Side-chain replacements in a nanobody modelled against a barstar domain-containing protein

The target is a barstar (barnase inhibitor) domain-containing protein from Streptosporangiaceae.

Target sequence, possibly a single domain: MRGWPVLSRGMFERGPLTAYEEMLRAVTPHRVDGTAVTTSAEAMTAIAEALSFPERFGHNLDALYDCLTDLSWLPPGEHVLVWSEPSVLSGADRPAYDAIRTVLSDAVSDGTPQEAFLSVLLLTD

Starting nanobody (VHH), numbered sequentially along the chain: QVQLQESGGGLVQAGGSLRLSCAASGSSISKYALGWYRQAPGKEREFVAGILRYGNTYYADSVKGRFTISRDNAKNTVYLQMNSLKPEDTAVYYCAVVLNLRVNDSYDREEAYDYWGQGTQVTVSS

Predicted complex (target, then binder):
Amino acid sequence: MRGWPVLSRGMFERGPLTAYEEMLRAVTPHRVDGTAVTTSAEAMTAIAEALSFPERFGHNLDALYDCLTDLSWLPPGEHVLVWSEPSVLSGADRPAYDAIRTVLSDAVSDGTPQEAFLSVLLLTD
Amino acid sequence: QVQLQESGGGLVQAGGSLRLSCAASGSSISKYALGWYRQAPGKEREFVAGILRYGNTYYADSVKGRFTISRDNAKNTVYLQMNSLKPEDTAVYYCAVVLNLRVNDSYDREEAYDYWGQGTQVTVSS
Repeated sequence: MRGWPVLSRGMFERGPLTAYEEMLRAVTPHRVDGTAVTTSAEAMTAIAEALSFPERFGHNLDALYDCLTDLSWLPPGEHVLVWSEPSVLSGADRPAYDAIRTVLSDAVSDGTPQEAFLSVLLLTD
Repeated sequence: QVQLQESGGGLVQAGGSLRLSCAASGSSISKYALGWYRQAPGKEREFVAGILRYGNTYYADSVKGRFTISRDNAKNTVYLQMNSLKPEDTAVYYCAVVLNLRVNDSYDREEAYDYWGQGTQVTVSS
């Protein structure tokens, strides 16, 4: 039965911080403060800083995806990007938000759990 | 298995424009990089343009500023807009897809492309 081995991969979640506090104690959180993030460029910079991207990061969506699925500069294990106030970007520039969210979702799905891998939490409060 | 079908070729006078389309079937192209190559009679196939999964683009020096590659994932299609055409652009144009190409890979290497279209003829008269 091919379809039932449990495949470990990151999570992509939305919710209030209080619902995830216990989980976040067991993992490595990387925080994006979304209150000043109103453009795609600002979002990519904030994500790059939160996850300590190498200086060669090219600040485009393809480079973002590559870094998010690599993470080799971080310790092995789960790394959770915690984005507070993501509605600031979705309100200011919905297409930019949708594009970034798609890259984040794809990177979580495509991650390799045997090394450093990505999870994402979008805070609703 | 991705199948690629080019269209939009034809005969055009120098200085003119054409738009090539590459329609994919069998699978969504949304997670793949795609490229255009061309081959003139008696010459090797050469890279023209490439587009990565999220839209980053690359061009051969001979076409920069004149050609634009784009993609429409909803239509499962890649385009090549060719402006200011020259007789030297006369060739069969091929669309190709790469299943796993990263930003730092050699996008202009023919061996990296997994599936190829049948080609469409572009002829630029002087």

All structures and binding outcomes here are predicted from models of the complex rather than measured.

(1) The first mutant of the binder has glycine in place of Leu52 in CDR2, with arginine in place of Leu101 and alanine in place of Asn104 in CDR3. Predicted affinity rises over the starting design, and this mutant becomes the running best. Leu52 rests against target Asp62, which the glycine only grazes. Neither original CDR3 residue has a lasting contact, whereas Arg101 forms a salt bridge with target Asp66 and Ala104 brushes target Arg56. The binder also resettles, bringing its Val103 against target Cys67 and Asp70. The charge pair and the new packing could both help, but no single replacement can be credited.

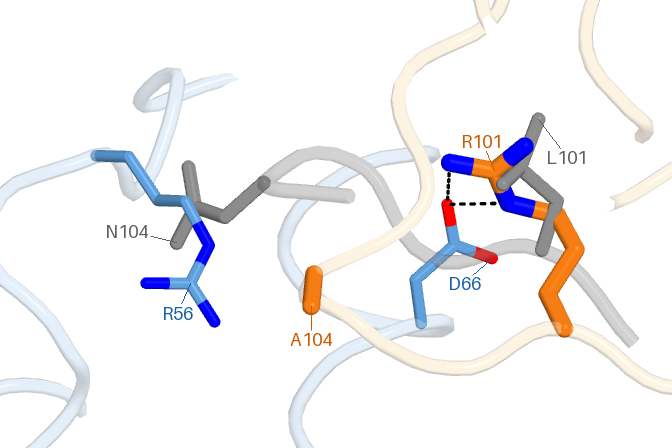
Arginine in place of Leu101 and alanine in place of Asn104 near target Arg56 and Asp66, with the old binder overlaid on the new pose, old side chains gray, new ones orange and target residues blue. Throughout, dashed lines are the polar contacts of just the one model drawn; a bond that most other predictions lack is treated as absent in the text.

(2) With glycine in place of Arg53 and leucine in place of Asn56 in CDR2, and isoleucine in place of Val103 in CDR3, predicted affinity falls sharply. In the running best, Arg53 forms salt bridges with target Asp106 and Asp110, and both lies against and hydrogen-bonds to target Tyr65. Glycine keeps only the backbone hydrogen bond to target Asp62. Leu56 preserves the asparagine's contacts, but Ile103 loses target Cys67, Asp70 and Trp73, retaining only Arg56. As the binder moves, its Lys31 pairs with target Asp110 and its Arg101 parts from target Asp66. Removing the arginine from an acidic patch is a likely cost, although the CDR3 losses may also matter.

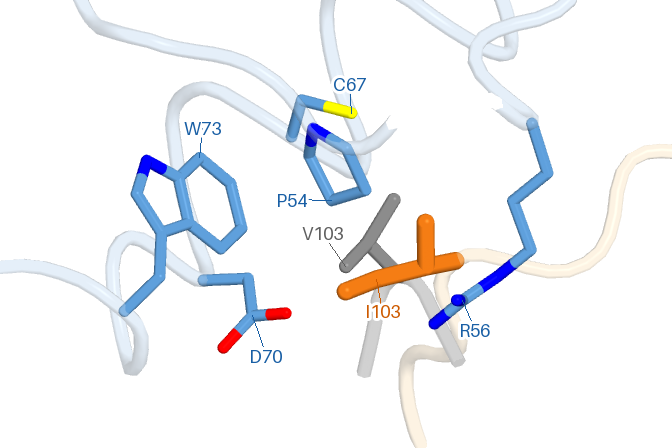
Isoleucine in place of binder Val103, with target Arg56, Cys67, Asp70 and Trp73.

(3) This mutant alters CDR2 alone, with serine in place of Arg53, leucine in place of Gly55 and tyrosine in place of Asn56. Its predicted affinity falls. All three positions keep their backbone hydrogen bonds to target Asp62, and Tyr56 lies against target Asn60 and Asp62 as the asparagine does. Serine, short and uncharged, loses the arginine's contacts with target Tyr65, Asp106 and Asp110. New salt bridges, from binder Lys31 to target Asp110 and from binder Arg101 to target Asp62, apparently do not compensate.

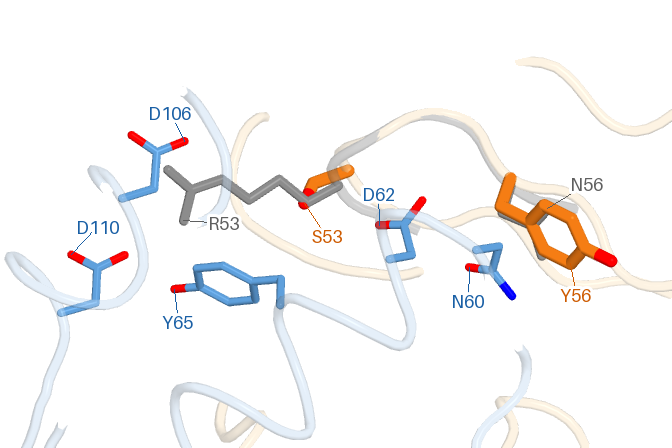
Serine in place of Arg53 and tyrosine in place of Asn56, with target Asn60, Asp62, Tyr65, Asp106 and Asp110.

(4) Lysine in place of Arg53 is combined with phenylalanine in place of Tyr54, its CDR2 neighbour, and predicted affinity falls. Lysine retains the salt bridges to target Asp106 and Asp110 but lacks the hydrogen bond to Tyr65 and the packing against Asp106. Phenylalanine occupies the tyrosine's site among target Leu61, Asp62, Tyr65 and Val103, but has no hydroxyl to bond with target Asp106. The binder's own Val103 also leaves target Cys67 and Asp70. A positive charge and an aromatic ring thus seem to be only part of what this pair supplies, though the two replacements cannot be weighed separately.

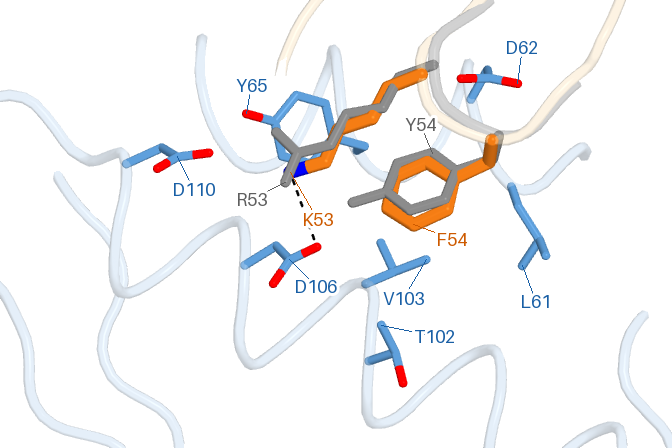
Phenylalanine in place of Tyr54 and lysine in place of Arg53, with target Leu61, Asp62, Tyr65, Val103, Asp106 and Asp110.

(5) The binder next receives alanine in place of Tyr54, valine in place of Arg101 and serine in place of Arg102. The fall in predicted affinity is large. The mutant cannot be placed reliably on the target, so only the old contacts can be interpreted. The replacements remove the ring and hydroxyl of Tyr54, the charge that pairs Arg101 with target Asp66, and the charge that pairs Arg102 with target Asp70 and Glu115. Stripping CDR2 and CDR3 together probably leaves too little to hold one orientation.

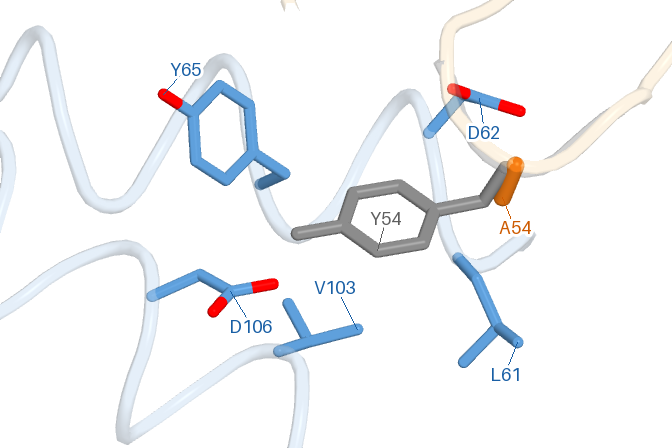
Alanine in place of Tyr54, overlaid on the earlier design's pose, with target Leu61, Asp62, Tyr65, Val103 and Asp106.

(6) Proline in place of Val103 and proline in place of Ala104, both in CDR3, leave predicted affinity essentially unchanged, and the running best is retained. The valine lies against target Arg56, Cys67, Asp70 and Trp73, with a backbone hydrogen bond to Asp70, while Pro103 makes no persistent contact. Pro104, however, settles against target Asp66, Cys67 and Asp70, whereas alanine only skims Arg56. The gain at one position may offset the loss at the other.

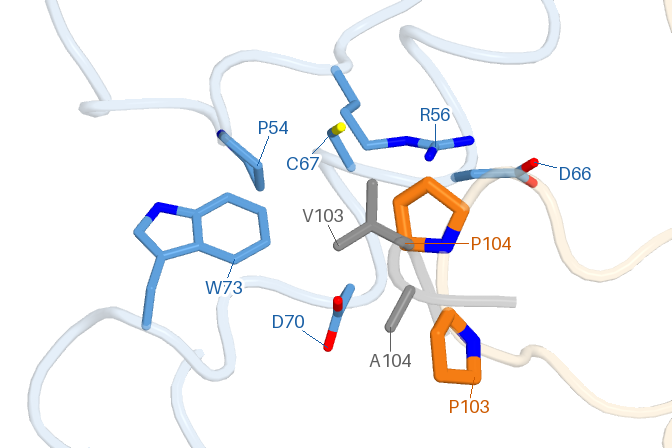
Prolines in place of binder Val103 and Ala104, with target Arg56, Asp66, Cys67, Asp70 and Trp73.

(7) When the binder carries tryptophan in place of both Gly52 and Arg102, predicted affinity falls steeply. No dependable model of the complex emerges. In the running best, Gly52 only just reaches target Asp62, and Arg102 pairs with target Asp70 and Glu115. A bulky indole might crowd CDR2 at position 52 and cannot form salt bridges at position 102, but either explanation remains an inference.

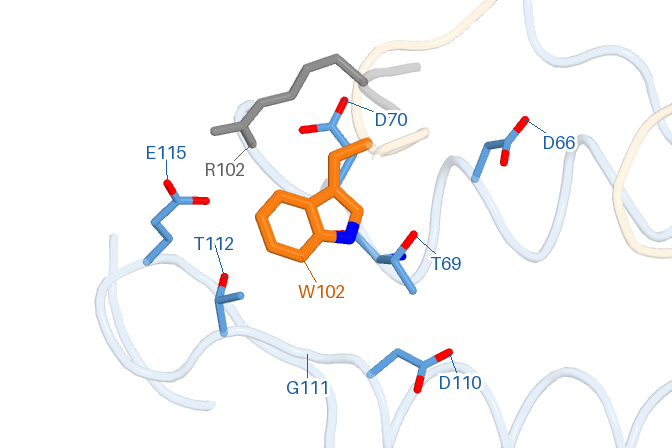
Tryptophan in place of Arg102, overlaid on the earlier design's pose, with target Asp66, Thr69, Asp70 and Glu115.

(8) This mutant has isoleucine in place of Tyr54, aspartate in place of Asn56 and lysine in place of Arg101. Predicted affinity falls far below that of the running best, and the binder's position becomes uncertain. Isoleucine has neither the flat ring that fits beside target Leu61 and Tyr65 nor the hydroxyl that bonds to target Asp106. Aspartate would put a negative charge where Asn56 meets target Asp62, which may be repulsive. Lysine preserves the charge with which Arg101 engages target Asp66, but its own effect is unknown.

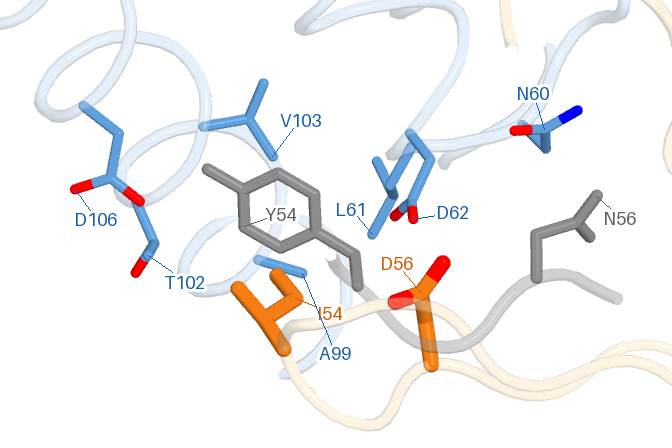
Isoleucine in place of Tyr54 and aspartate in place of Asn56, with target Asn60, Leu61, Asp62, Val103 and Asp106.

(9) Tyrosine in place of Asn56 in CDR2 accompanies isoleucine in place of Tyr107 in CDR3. Predicted affinity rises, and both are carried forward in the new running best. Tyr56 keeps the contacts with target Asn60 and Asp62, perhaps covering them more broadly, while Ile107 gives up a marginal contact with Asp62. The binder repositions so that its Tyr54 rests against target Asp106, its Arg102 hydrogen-bonds to the backbone of target Thr69, and its Val103 gains a backbone hydrogen bond to target Asp66. These gains may outweigh the loss of the Arg101 salt bridge to target Asp66 and of the valine's packing against target Cys67 and Asp70. Tyr56 also occurs in mutant 3, so any benefit from it does not overcome the accompanying replacements there.

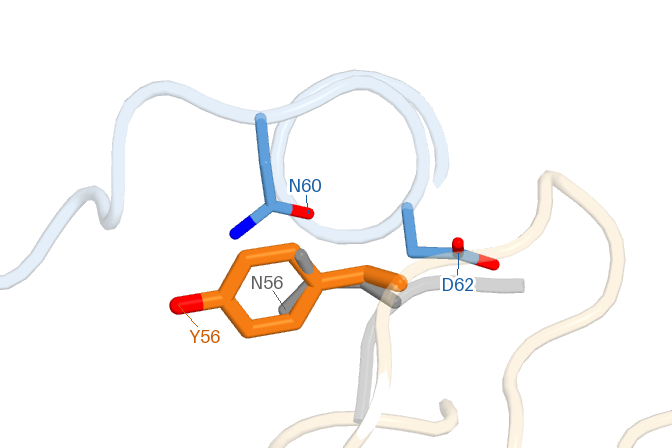
Tyrosine in place of Asn56, beside target Asn60 and Asp62.

(10) With asparagine in place of Val103 and lysine in place of Asp105 in CDR3, predicted affinity falls. The valine's backbone hydrogen bond to target Asp66 gives way to glancing contacts between Asn103 and target Thr69, Asp70 and Glu115. Asp105 lightly touches target Arg56, whereas lysine, which shares that arginine's charge, finds no regular partner. Binder Ala104 also loses its backbone bond to target Asp66, and binder Tyr54 and Arg102 no longer sit against target Asp106 and Asp70, respectively. The pattern suggests that CDR3 is less well seated.

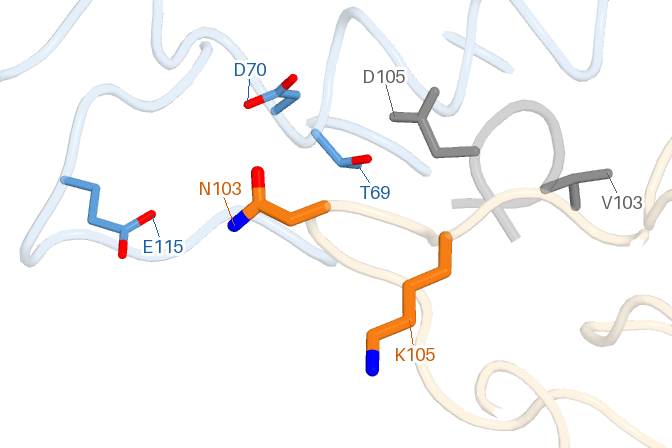
Asparagine in place of binder Val103 and lysine in place of Asp105, with the old binder overlaid on the new pose near target Thr69, Asp70 and Glu115.

(11) Each binder loop takes a replacement here: arginine in place of Lys31, phenylalanine in place of Tyr54 and tyrosine in place of Ala104. Predicted affinity falls a long way. Arg31 in CDR1 forms a salt bridge with target Asp110 that the lysine lacks, and binder Arg102 gains one with target Glu115. However, Phe54 keeps the ring contacts without the hydrogen bond to target Asp106. Tyr104 leans against target Arg56, and binder positions 103 and 104 both lose their backbone bonds to target Asp66. Added charge pairs seem a poor exchange for these hydrogen bonds.

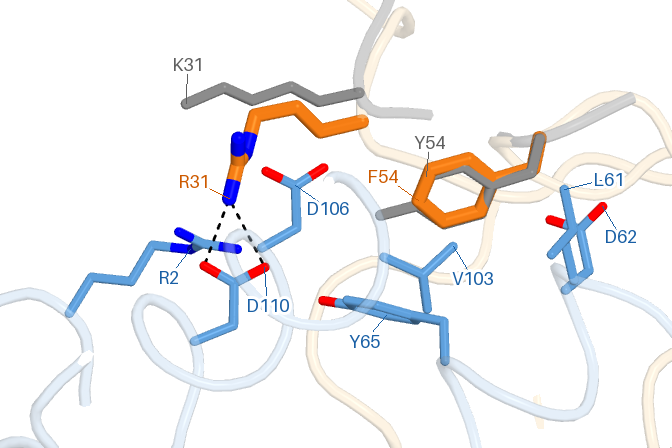
Phenylalanine in place of Tyr54 and arginine in place of Lys31, with target Leu61, Asp62, Tyr65, Val103, Asp106 and Asp110.

(12) Within CDR3, this mutant has serine in place of Val98, leucine in place of Arg101 and valine in place of Ala104. A rise in predicted affinity makes it the running best. Position 98 has no sustained contact before or after, so contacts do not explain any part it plays. Arg101 by now lacks a stable partner, and the restored leucine lies against target Tyr65. Val104 keeps the backbone bond to target Asp66 and adds packing against target Asp62 and Ala63. The gain plausibly comes from nonpolar side chains meeting the helix while the hydrogen bonds stay intact.

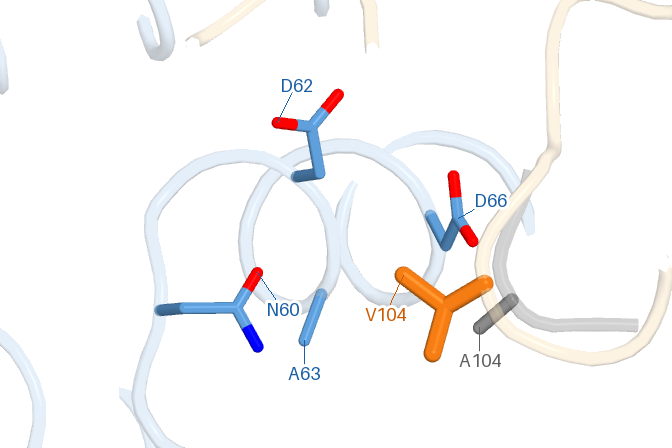
Valine in place of Ala104, with target Asn60, Asp62, Ala63 and Asp66.

(13) The binder now takes histidine in place of Arg53, tyrosine in place of Val103 and aspartate in place of Val104. Predicted affinity falls heavily, and the modelled complex is too uncertain to yield contacts. Histidine, shorter and mostly neutral, is unlikely to reproduce the salt bridges to target Asp106 and Asp110. Both valines lie against target Asp62 and bond through the backbone to Asp66, so tyrosine may be too bulky there and aspartate may be repelled.

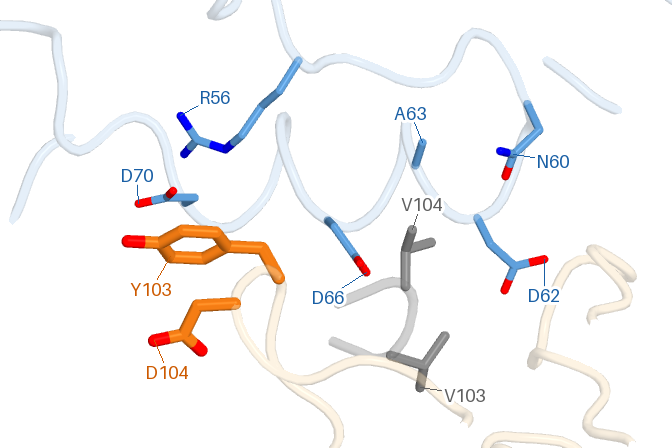
Tyrosine in place of binder Val103 and aspartate in place of Val104, overlaid on the earlier design's pose, with target Asp62, Ala63, Asp66 and Asp70.

(14) Alanine in place of Tyr54, together with lysine in place of Leu101, brings a large fall in predicted affinity. The binder finds no well-defined position. Alanine cannot fill the tyrosine's site among target Leu61, Asp62, Tyr65, Val103 and Asp106, and lysine puts a charge where leucine meets target Tyr65. Since earlier running bests tolerate a positive charge at position 101, the missing tyrosine is the likelier cause, though it is not tested alone.

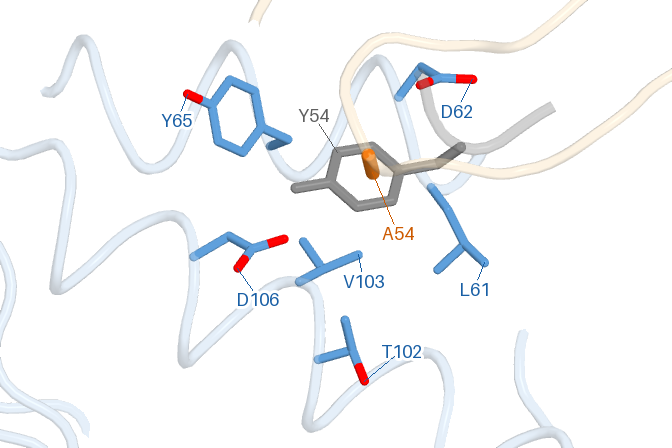
Alanine in place of Tyr54, with target Leu61, Asp62, Tyr65, Thr102, Val103 and Asp106.

(15) This mutant combines leucine in place of Arg53, valine in place of Tyr56 and serine in place of Arg102, and its predicted affinity falls sharply. Leu53 keeps the backbone bond to target Asp62 but forfeits the salt bridges to Asp106 and Asp110. Val56 still touches target Asn60 and Asp62, yet both it and binder Gly55 lose their backbone bonds to Asp62. Ser102 offers a hydrogen bond to target Asp66 instead of the arginine's reach across Asp66, Thr69 and Asp70, and binder Tyr54 loses its packing against target Asp106. Losses in both loops probably contribute.

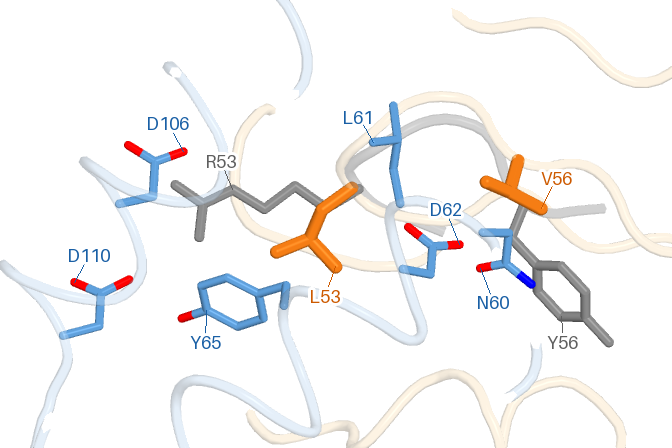
Leucine in place of Arg53 and valine in place of Tyr56, with target Asn60, Asp62, Tyr65, Asp106 and Asp110.

The best design overall is mutant 12, which has a confidently modelled interface and a predicted affinity far above that of the start. It accumulates the replacements of mutants 1, 9 and 12, leaving Gly52, Tyr56, Ser98, Val104 and Ile107 as its new residues, with position 101 returned to leucine.

Final sequence: QVQLQESGGGLVQAGGSLRLSCAASGSSISKYALGWYRQAPGKEREFVAGIGRYGYTYYADSVKGRFTISRDNAKNTVYLQMNSLKPEDTAVYYCAVSLNLRVVDSIDREEAYDYWGQGTQVTVSS

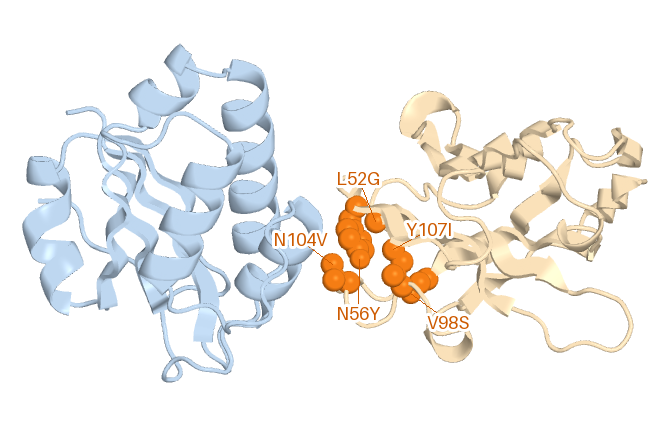
The whole final complex, with the target pale blue, the binder pale orange and side chains that differ from the start as orange spheres.

The predictions favor a binder that meets this target's acidic helices with CDR2 and CDR3 together, although each positional preference is inferred from combined replacements. In CDR2 they favor arginine at 53, pairing with target Asp106 and Asp110, and tyrosine at 54, with its ring against target Leu61, Tyr65 and Val103 and its hydroxyl bonded to Asp106. Every mutant that replaces either has lower predicted affinity. Binder positions 53 to 56 also hold target Asp62 through backbone hydrogen bonds, with glycine at 55 and tyrosine at 56 in the best design.

In CDR3 the predictions favor arginine at 102 for target Thr69 and Asp70, flanked by moderately sized nonpolar residues: leucine at 101 against target Tyr65, and valines at 103 and 104 that rest on the helix and keep backbone bonds to target Asp66. They weigh against shortening or neutralizing the binder's Arg53 and Arg102, removing the ring or hydroxyl of Tyr54, placing acidic side chains at 56 or 104, and introducing large aromatics at 52 or 102 to 104. Extra salt bridges from position 31 do not restore predicted affinity when the central contacts are lost.